# Mutating an antibody against gamma-hexachlorocyclohexane dehydrochlorinase

The target was gamma-hexachlorocyclohexane dehydrochlorinase from Mycobacteriales: METADLQDVLRRLDLLESERAVRAVKAHYMQWADEKRRLGMGELFWDDAVWEELDHGGATIPGARWVGRDAIAQMFNESPDRLSFTVHYLTNEKITVVGDTAVGRWKLLEPCTVRDETAVWQGGHYIDDFERRDGVWKISHLRLTLDFQTPYHEGWLRAPFLESAQS

The starting Fv, with its heavy (HC) and light (LC) chains each numbered sequentially: VH: QVQLQQSGAELMKPGASVKISCKATGYSLRVYDIEWVKQRPGHGLEWIGEILLIDGKTHYNEKFKGKATFTADKSSNTAYMQLSSLTSEDSAVYYCARSMVLYGPNFAYWGQGTSVTVSS VL: DIKMTQSPSSMYASLGERVTITCKASQDISNKFNWFQQKPGKSPKTLIYRATSLADGVPSRFSGSGSGQDYSLTISSLEYEDMGIYYCLQSESKPKTFGSGTKLEIK

The two are predicted to dock like this:
């Protein structure tokens, strides 16, 4: 086997293993968020990572941006008071790895309970950046966009779902 | 940007009822509360209560139960507060404010206020 | 009900001066705490939420600090436009309760 052929095989294996590692980071995020793990959520993020929610125009929802691992961990430490029950379902996965960087895209469906009072269906999508540093993959930038948010008993047909209020 | 537009000033007689509106313009993609706040001349701010716009659930400050009633119209993105059995102590400026429930700021946006005057 | 004790009730300060206003809760409110500014004839404006987070469009000379029961608002270098009344609020427990206000005047 020529040296060039072996290098190509190793490169292709690294891409596959990197995709698997990125998928595992996102799966841990979903699992730990649902389990309300206050400790450990920050370990999925680089120390300079950003977590934010965007509107459909790409601007940050006011107050929905955290910069740095510690700020993100604090956000998760506080989240169970607002979302007492969640189940995150991801679909339509696309992960693209380029060297030590990756972008992952998923659709989200999340039945949840707001403040122990209100059953809500919400859904949207993630566009997340990942980086490998010293052989370890973590989230460098998480971007959530919600497409709908509706009371469980209403659903998207009967209740207002996401509208561009400025249209 | 989100703006909250309240209905205009009201001159009322004792014993009457008044209904104040608070219409949000701009953005309504998130679960949020509409907060209602009272400010009397020479007094500070007092929380009346809140309504969660997505399903209409309400929480009232005990002091205002029976006095204030909240409703909402999701199709017009408008919240309402009705004050009943008005007395001179109900003369105040009433504000609405929008609180983001999940991760946004509490009291992120405030309406311009509605002056209610109860004449004797 | 959680009582919010705000100090001072009024104060005078010079342009460029560092100003600190305090608010004490009667029990731990876990940083569920806001600062507001109200200028004469205007509605309140949110300055700080979650005790330390600066609201959008608020100048960086404003900062919030504290935890537990004790919270502070600091203006690092007072400007003329900062005159008004400052209120604190806790939202940990219902009813949500405001401090009595601090009137800030320049001279």
């Amino acid at each position: 086997m020529e040296t060039a052929d072996l290098q190509d095989v190793l490169r292709r294996l690294d891409l596959l293993e990197s995709e698997r590692a990125v998928r595992a980071v996102k799966a841990h995020y979903m699992q730990w968020a649902d389990e309300k793990r206050r400790l450990g959520m920050g370990e999925l993020f680089w120390d300079d990572a950003v977590w934010e929610e965007l509107d459909h125009g790409g601007a940050t929802i006011p107050g929905a941006r955290w910069v740095g691992r510690d700020a993100i961990a604090q956000m998760f430490n506080e989240s169970p008071d607002r979302l007492s029950f969640t189940v995150h379902y991801l679909t339509n996965e696309k992960i693209t790895v380029v060297g030590d960087t990756a972008v992952g895209r998923w659709k989200l469906l999340e039945p949840c309970t707001v403040r122990d009072e209100t059953a809500v269906w919400q859904g949207g999508h993630y566009i997340d950046d990942f980086e490998r540093r010293d052989g370890v993959w973590k989230i460098s930038h998480l971007r959530l966009t919600l497409d709908f948010q509706t009371p469980y008993h209403e659903g998207w047909l009967r209740a207002p779902f996401l509208e561009s209020a400025q249209s | 940007q989100v703006q909250l537009q309240q209905s205009g000033a009201e001159l009322m007689k004792p014993g009457a009822s008044v209904k104040i509106s608070c219409k949000a313009t701009g953005y309504s993609l998130r679960v949020y509360d509409i907060e209602w706040v009272k400010q009397r001349p020479g007094h500070g701010l007092e929380w009346i209560g809140e309504i969660l716009l997505i399903d209409g659930k309400t929480h009232y400050n005990e002091k205002f139960k029976g006095k204030a009633t909240f409703t909402a119209d999701k199709s017009s993105n408008t919240a309402y507060m009705q004050l009943s059995s008005l007395t001179s102590e109900d003369s105040a400026v009433y504000y609405c404010a929008r609180s983001m429930v999940l991760y946004g700021p509490n009291f992120a946006y405030w309406g311009q206020g509605t002056s209610v005057t109860v004449s004797s | 009900d959680i009582k919010m004790t705000q100090s001072p009730s009024s104060m005078y300060a010079s342009l460029g001066e560092r100003v600190t206003i305090t608010c004490k809760a009667s029990q731990d409110i876990s940083n569920k705490f806001n600062w507001f500014q109200q200028k004469p004839g205007k509605s309140p404006k949110t300055l700080i939420y979650r005790a330390t987070s600066l609201a959008d469009g608020v100048p960086s000379r404003f900062s919030g600090s504290g935890s537990g029961q004790d919270y502070s608002l600091t203006i690092s270098s007072l400007e003329y436009e900062d005159m008004g009344i400052y209120y604190c609020l806790q939202s940990e427990s219902k009813p949500k309760t405001f401090g009595s206000g601090t009137k800030l005047e320049i001279k």

Nothing here was measured; all structures and binding effects are computational predictions.

## Variant 1

HC p.Ser28Tyr, p.Arg30Ala and p.Met100Leu came together. Only HC Arg30 had steady contacts, forming a salt bridge with target Glu53 and lying against Ile61. Adding these mutations was predicted to weaken binding, so the starting design remained the template. No reliable pose emerged to suggest a cause.

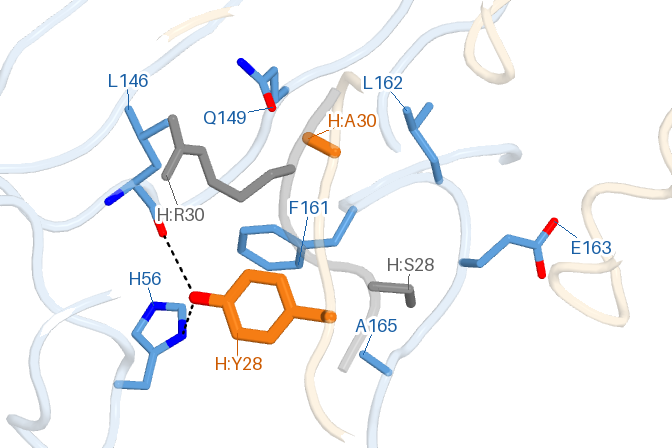
HC p.Arg30Ala and p.Ser28Tyr near target Gln149 and Leu162, with old side chains gray, new ones orange and target residues blue. Here and below, any dashes link polar atoms that lie close in one sampled model; the discussion ignores those that don't recur across predictions.

## Variant 2

HC p.Arg30Ser removed the same arginine, while HC p.Pro105Val replaced a proline resting on target Pro62 and Gly63. Afterwards, predicted affinity was about level with the template, which stayed. HC Val105 kept Gly63, HC Ser30 hydrogen-bonded to the target's Gln149 backbone, and HC Tyr103 bonded to Glu53, perhaps compensating for the salt bridge.

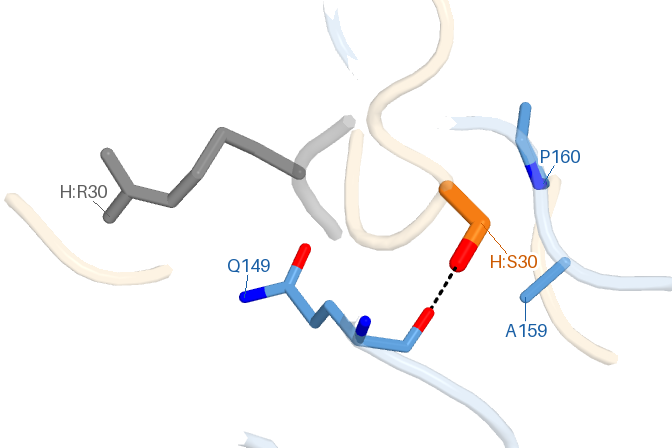
HC p.Arg30Ser near target Gln149, Ala159 and Pro160, with the old binder overlaid on the new pose.

## Variant 3

HC p.Ser28Tyr, at a position without steady contacts, was paired with HC p.Pro105Val, beside target Pro62 and Gly63. With both, the modelled binder appeared to bind more tightly and became the template. HC Tyr28 lay against target Asp55, Ile61 and Pro62, HC Val105 kept Gly63, and HC Tyr103 again bonded to Glu53. The new ring plausibly covered surface beyond serine's reach, though neither mutation was tested alone.

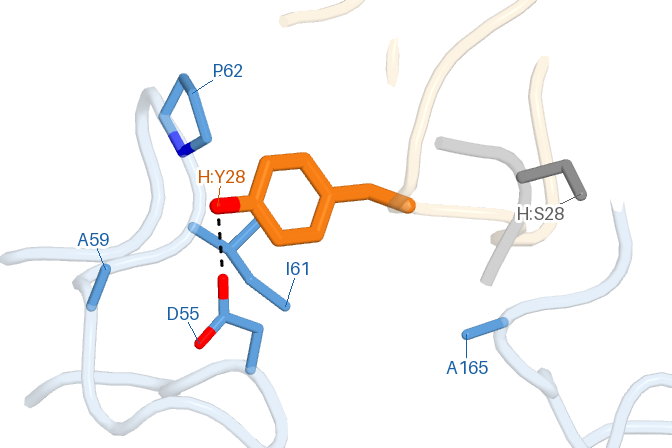
HC p.Ser28Tyr beside target Asp55, Ile61 and Pro62.

## Variant 4

HC p.Ile54Arg and p.Tyr109Lys replaced residues touching target Pro151 and Pro62, respectively. Adding them was expected to make binding far weaker, and they were dropped. The complex could not be modelled with confidence, but charged side chains may be poor partners for nonpolar proline rings.

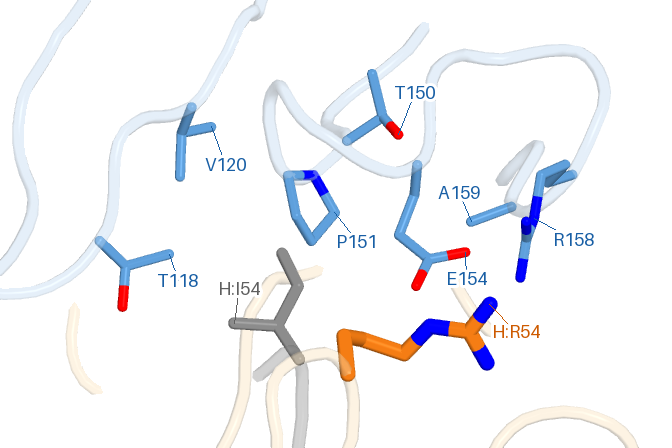
HC p.Ile54Arg near target Val120, Thr150 and Pro151.

## Variant 5

HC p.Arg30Ala alone removed a salt bridge to target Glu53 and contact with Leu146. After this mutation, computed affinity roughly matched the template, which was retained. HC Ala30 hydrogen-bonded through its backbone to target Gln149, which requires no long side chain. The salt bridge seemed dispensable.

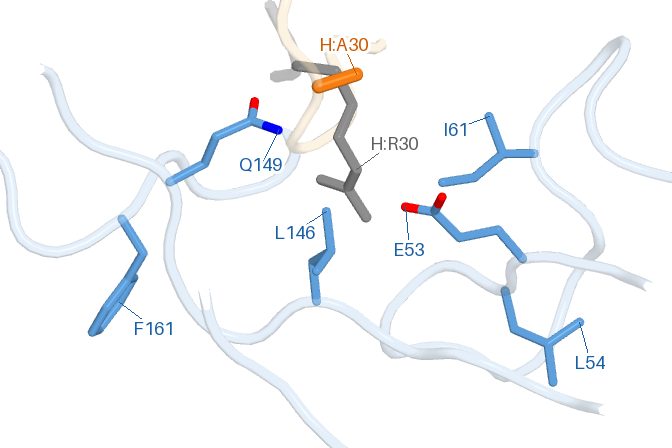
HC p.Arg30Ala near target Glu53, Leu146 and Gln149.

## Variant 6

HC p.Tyr27Phe took the hydroxyl from a residue with no steady target contact. With it, the model appeared to bind about as tightly, and the template stood. HC Phe27 found no partner either, suggesting the hydroxyl had contributed little.

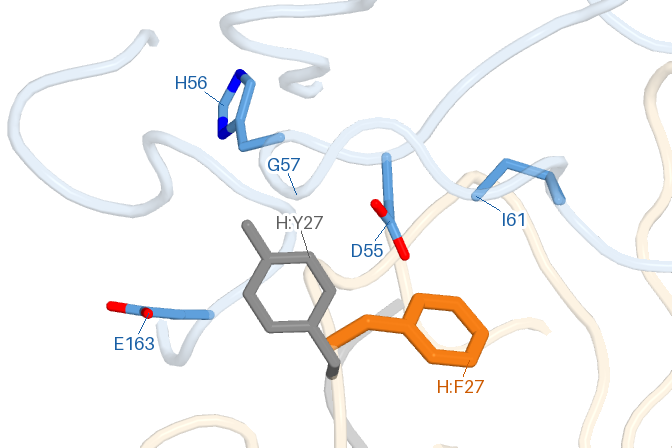
HC p.Tyr27Phe near target His56, Ile61 and Glu163.

## Variant 7

HC p.Val31Gly and p.Asp55Thr came next. HC Val31 had nestled against target Gln149 and bonded to it through its backbone, while HC Asp55 had hydrogen-bonded to target Thr118. Adding the pair was predicted to weaken binding, so it was discarded. HC Gly31 lost steady contact and HC Thr55 only grazed Thr118. Either loss could have been responsible.

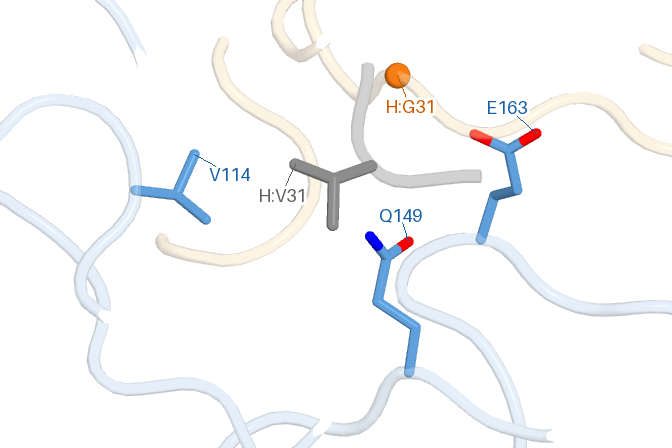
HC p.Val31Gly near target Val114 and Gln149.

## Variant 8

LC p.Glu92Asp shortened an acidic residue that had no steady target contact. Afterwards, expected affinity was on a par with the template, which was kept. LC Asp92 preserved the charge and also stayed clear of the target, probably explaining the indifference.

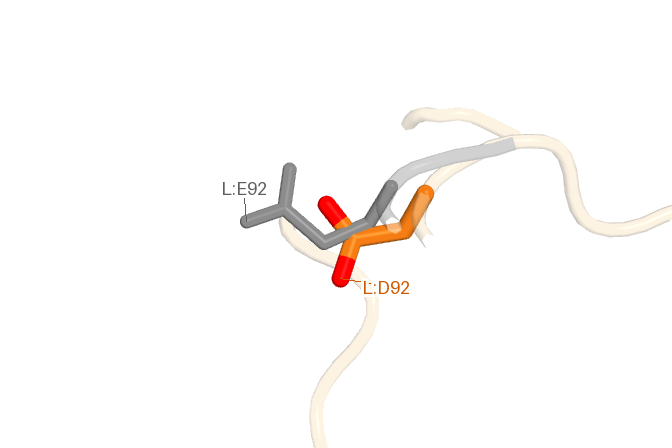
LC p.Glu92Asp, with no target residue close enough to draw.

## Variant 9

HC p.Tyr28Trp enlarged the ring lying on target Asp55, Ile61 and Pro62. With tryptophan, modelled binding appeared about as tight, and tyrosine stayed. HC Trp28 kept target Asp55 but exchanged its other partners for His56, Leu162 and Glu163, apparently an even trade.

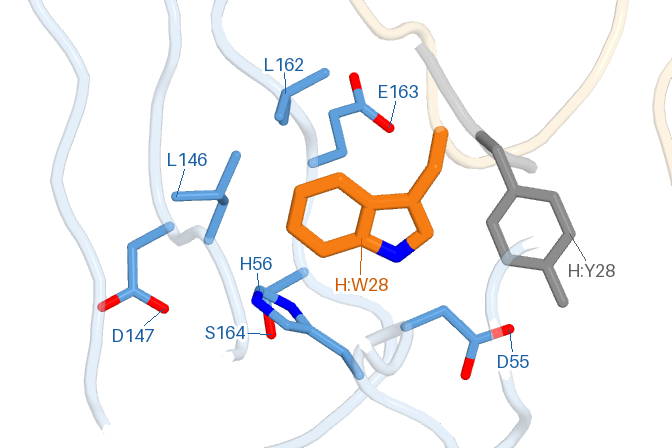
HC p.Tyr28Trp among target Asp55, His56, Leu162 and Glu163.

## Variant 10

HC p.His59Asn changed a residue hydrogen-bonded to target Glu117, and HC p.Leu102Tyr one resting on target Leu83. Adding both was expected to loosen binding, and neither was kept. HC Tyr102 retained Leu83 and bonded to target Arg82, Gln122 and Gln149, but HC Asn59 and Lys57 lost touch with Glu117. That loss, or a cost of burying tyrosine's hydroxyl, may have outweighed the new bonds.

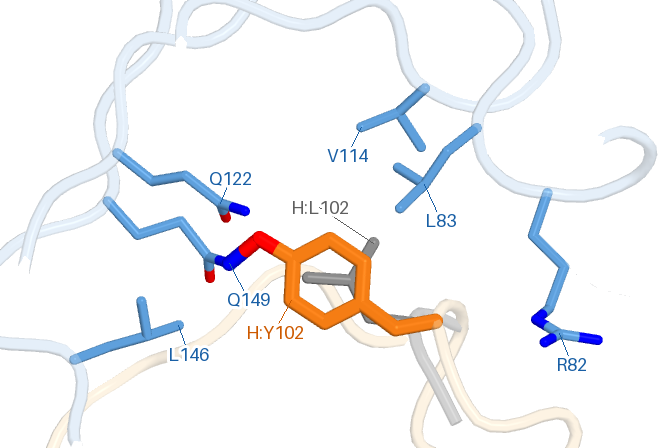
HC p.Leu102Tyr among target Arg82, Leu83, Gln122 and Gln149.

## Variant 11

HC p.Val105Met and LC p.Tyr49His altered residues touching target Gly63, whose backbone the tyrosine also hydrogen-bonded. After both, predicted affinity was much the same, leaving the template in place. HC Met105 kept Gly63, while LC His49 had no steady contact. A new salt bridge from LC Arg50 to target Glu78 may have made up the difference.

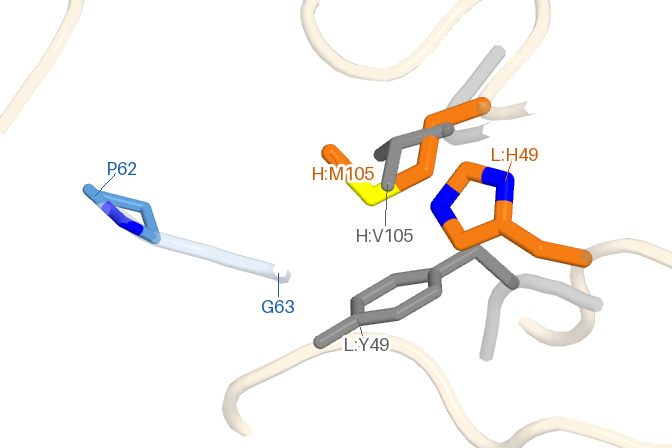
HC p.Val105Met and LC p.Tyr49His near target Pro62 and Gly63.

## Variant 12

HC p.Leu29Thr replaced a leucine lying against target Phe161 and Glu163. With this single mutation, the model appeared to bind far more tightly and became the template. HC Thr29 hydrogen-bonded to target Gln149, and HC Arg30 gained contact with Leu162. A small polar residue probably let this CDR-H1 stretch settle against the glutamine, whose amide can both donate and accept hydrogen bonds.

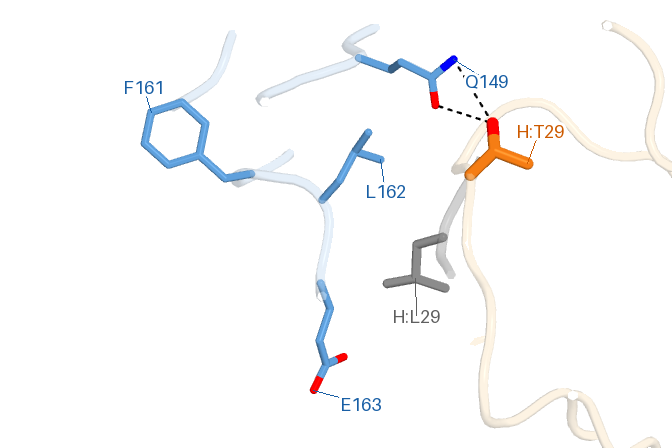
HC p.Leu29Thr near target Gln149, Phe161 and Glu163.

## Variant 13

HC p.Arg30Ala joined LC p.Ala55Met and p.Glu92Asp. HC Arg30 now touched target Gln149, Ala159, Pro160 and Leu162, while neither LC residue had steady contacts. Adding the trio was predicted to tighten binding, and all were carried forward.

HC Ala30 kept only the backbone bond to Gln149, and the new LC residues remained out of contact. LC Lys94 no longer sat near target Arg115, possibly easing repulsion between positive charges. No mutation could be singled out: HC p.Arg30Ala and LC p.Glu92Asp had each been neutral on the earlier template, and LC p.Ala55Met was never tried alone.

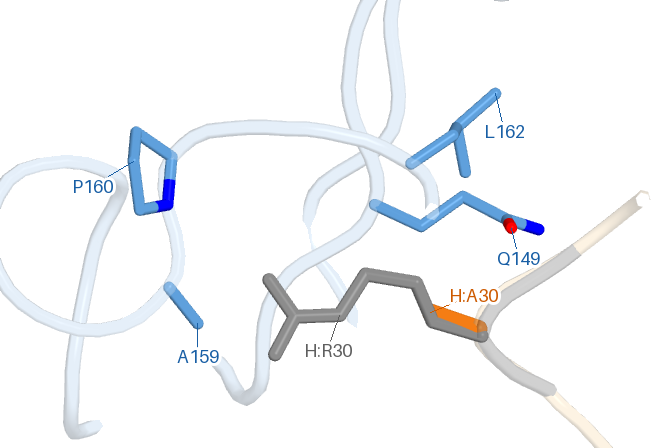
HC p.Arg30Ala near target Gln149, Ala159, Pro160 and Leu162.

## Variant 14

HC p.Leu102Tyr and p.Tyr103Leu came with LC p.Ser30Thr, at a position without steady contacts. HC Leu102 had touched target Leu83, while HC Tyr103 had bonded to Glu53 and lain against Ile61 and Ala64. After these mutations, computed affinity fell far below the template, which stayed.

HC Tyr102 took over the Glu53 bond, HC Leu103 kept only Ala64, and LC Thr30 stayed clear. HC Tyr28 also lost target Ile61 and Pro62, and HC Ala30 its Gln149 bond, suggesting that moving the ring within CDR-H3 unsettled CDR-H1.

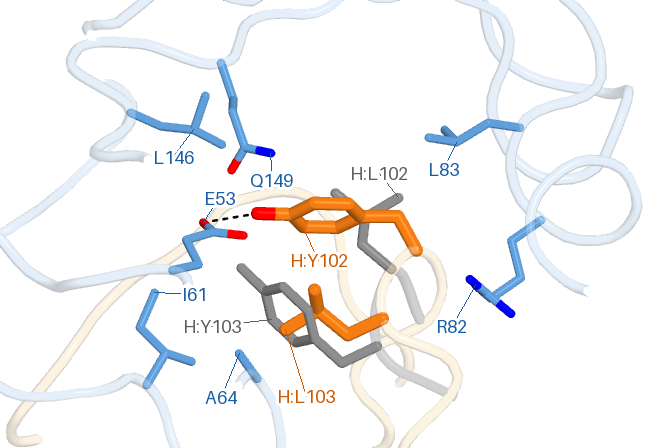
HC p.Leu102Tyr and p.Tyr103Leu near target Glu53, Ile61, Ala64 and Leu83.

## Variant 15

HC p.Ala30Tyr and p.Val105Tyr replaced an alanine backbone-bonded to target Gln149 and a valine touching Gly63. With both, modelled binding appeared far weaker, and they were dropped. HC Tyr105 reached target Pro62 and Gly63, but HC Tyr30 merely brushed Gln149 and HC Tyr103 lost Ile61. Position 30 had accommodated flexible arginine, so a rigid ring may have been the trouble, though either tyrosine could have contributed.

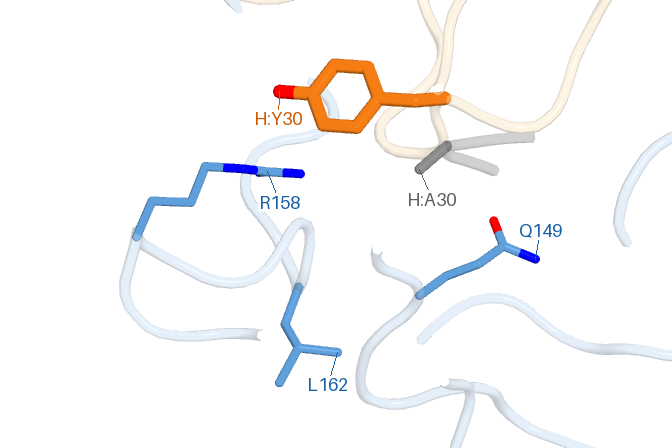
HC p.Ala30Tyr near target Gln149, Arg158 and Leu162.

## The final design

Variant 13 was the best overall, with a confidently modelled interface and far stronger predicted binding than the start. It carried HC p.Ser28Tyr, p.Leu29Thr, p.Arg30Ala and p.Pro105Val, plus LC p.Ala55Met and p.Glu92Asp.

Its sequence was: VH: QVQLQQSGAELMKPGASVKISCKATGYYTAVYDIEWVKQRPGHGLEWIGEILLIDGKTHYNEKFKGKATFTADKSSNTAYMQLSSLTSEDSAVYYCARSMVLYGVNFAYWGQGTSVTVSS VL: DIKMTQSPSSMYASLGERVTITCKASQDISNKFNWFQQKPGKSPKTLIYRATSLMDGVPSRFSGSGSGQDYSLTISSLEYEDMGIYYCLQSDSKPKTFGSGTKLEIK

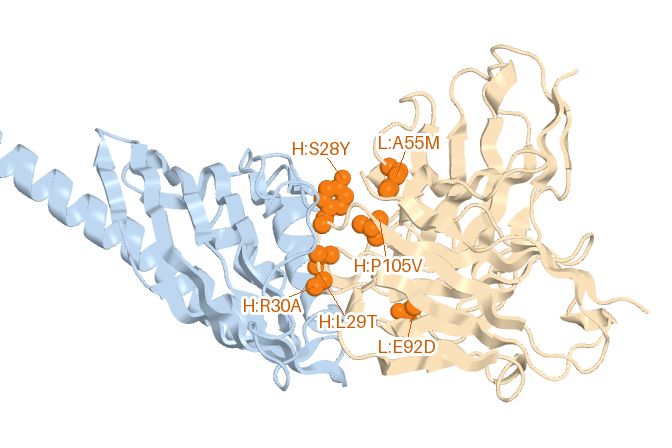
The final complex, with the target pale blue, the binder pale orange and side chains that differ from the start as orange spheres.

## What this target wants

The predictions most clearly favored threonine at HC 29, bonding to target Gln149, with compact HC Ala30 and Val31 alongside. They also favored an aromatic ring at HC 28 and tyrosine at HC 103, spanning target Glu53 and Ile61.

The preferred models placed nonpolar HC Ile54 on target Pro151 and HC Leu102 on Leu83, with hydrogen bonds from HC Asp55 to Thr118 and HC His59 to Glu117. Salt bridges from HC Asp33, HC Lys74 and LC Lys32 to target Arg115, Glu154 and Asp81, respectively, were present but untested.

The predictions disfavored positive charges at HC 54 and 109, tyrosines at HC 30 and 105, and both combinations containing HC Tyr102. Pairing HC Gly31 with Thr55 also fared poorly. These warnings all came from combined mutations, so they apply most firmly to those combinations.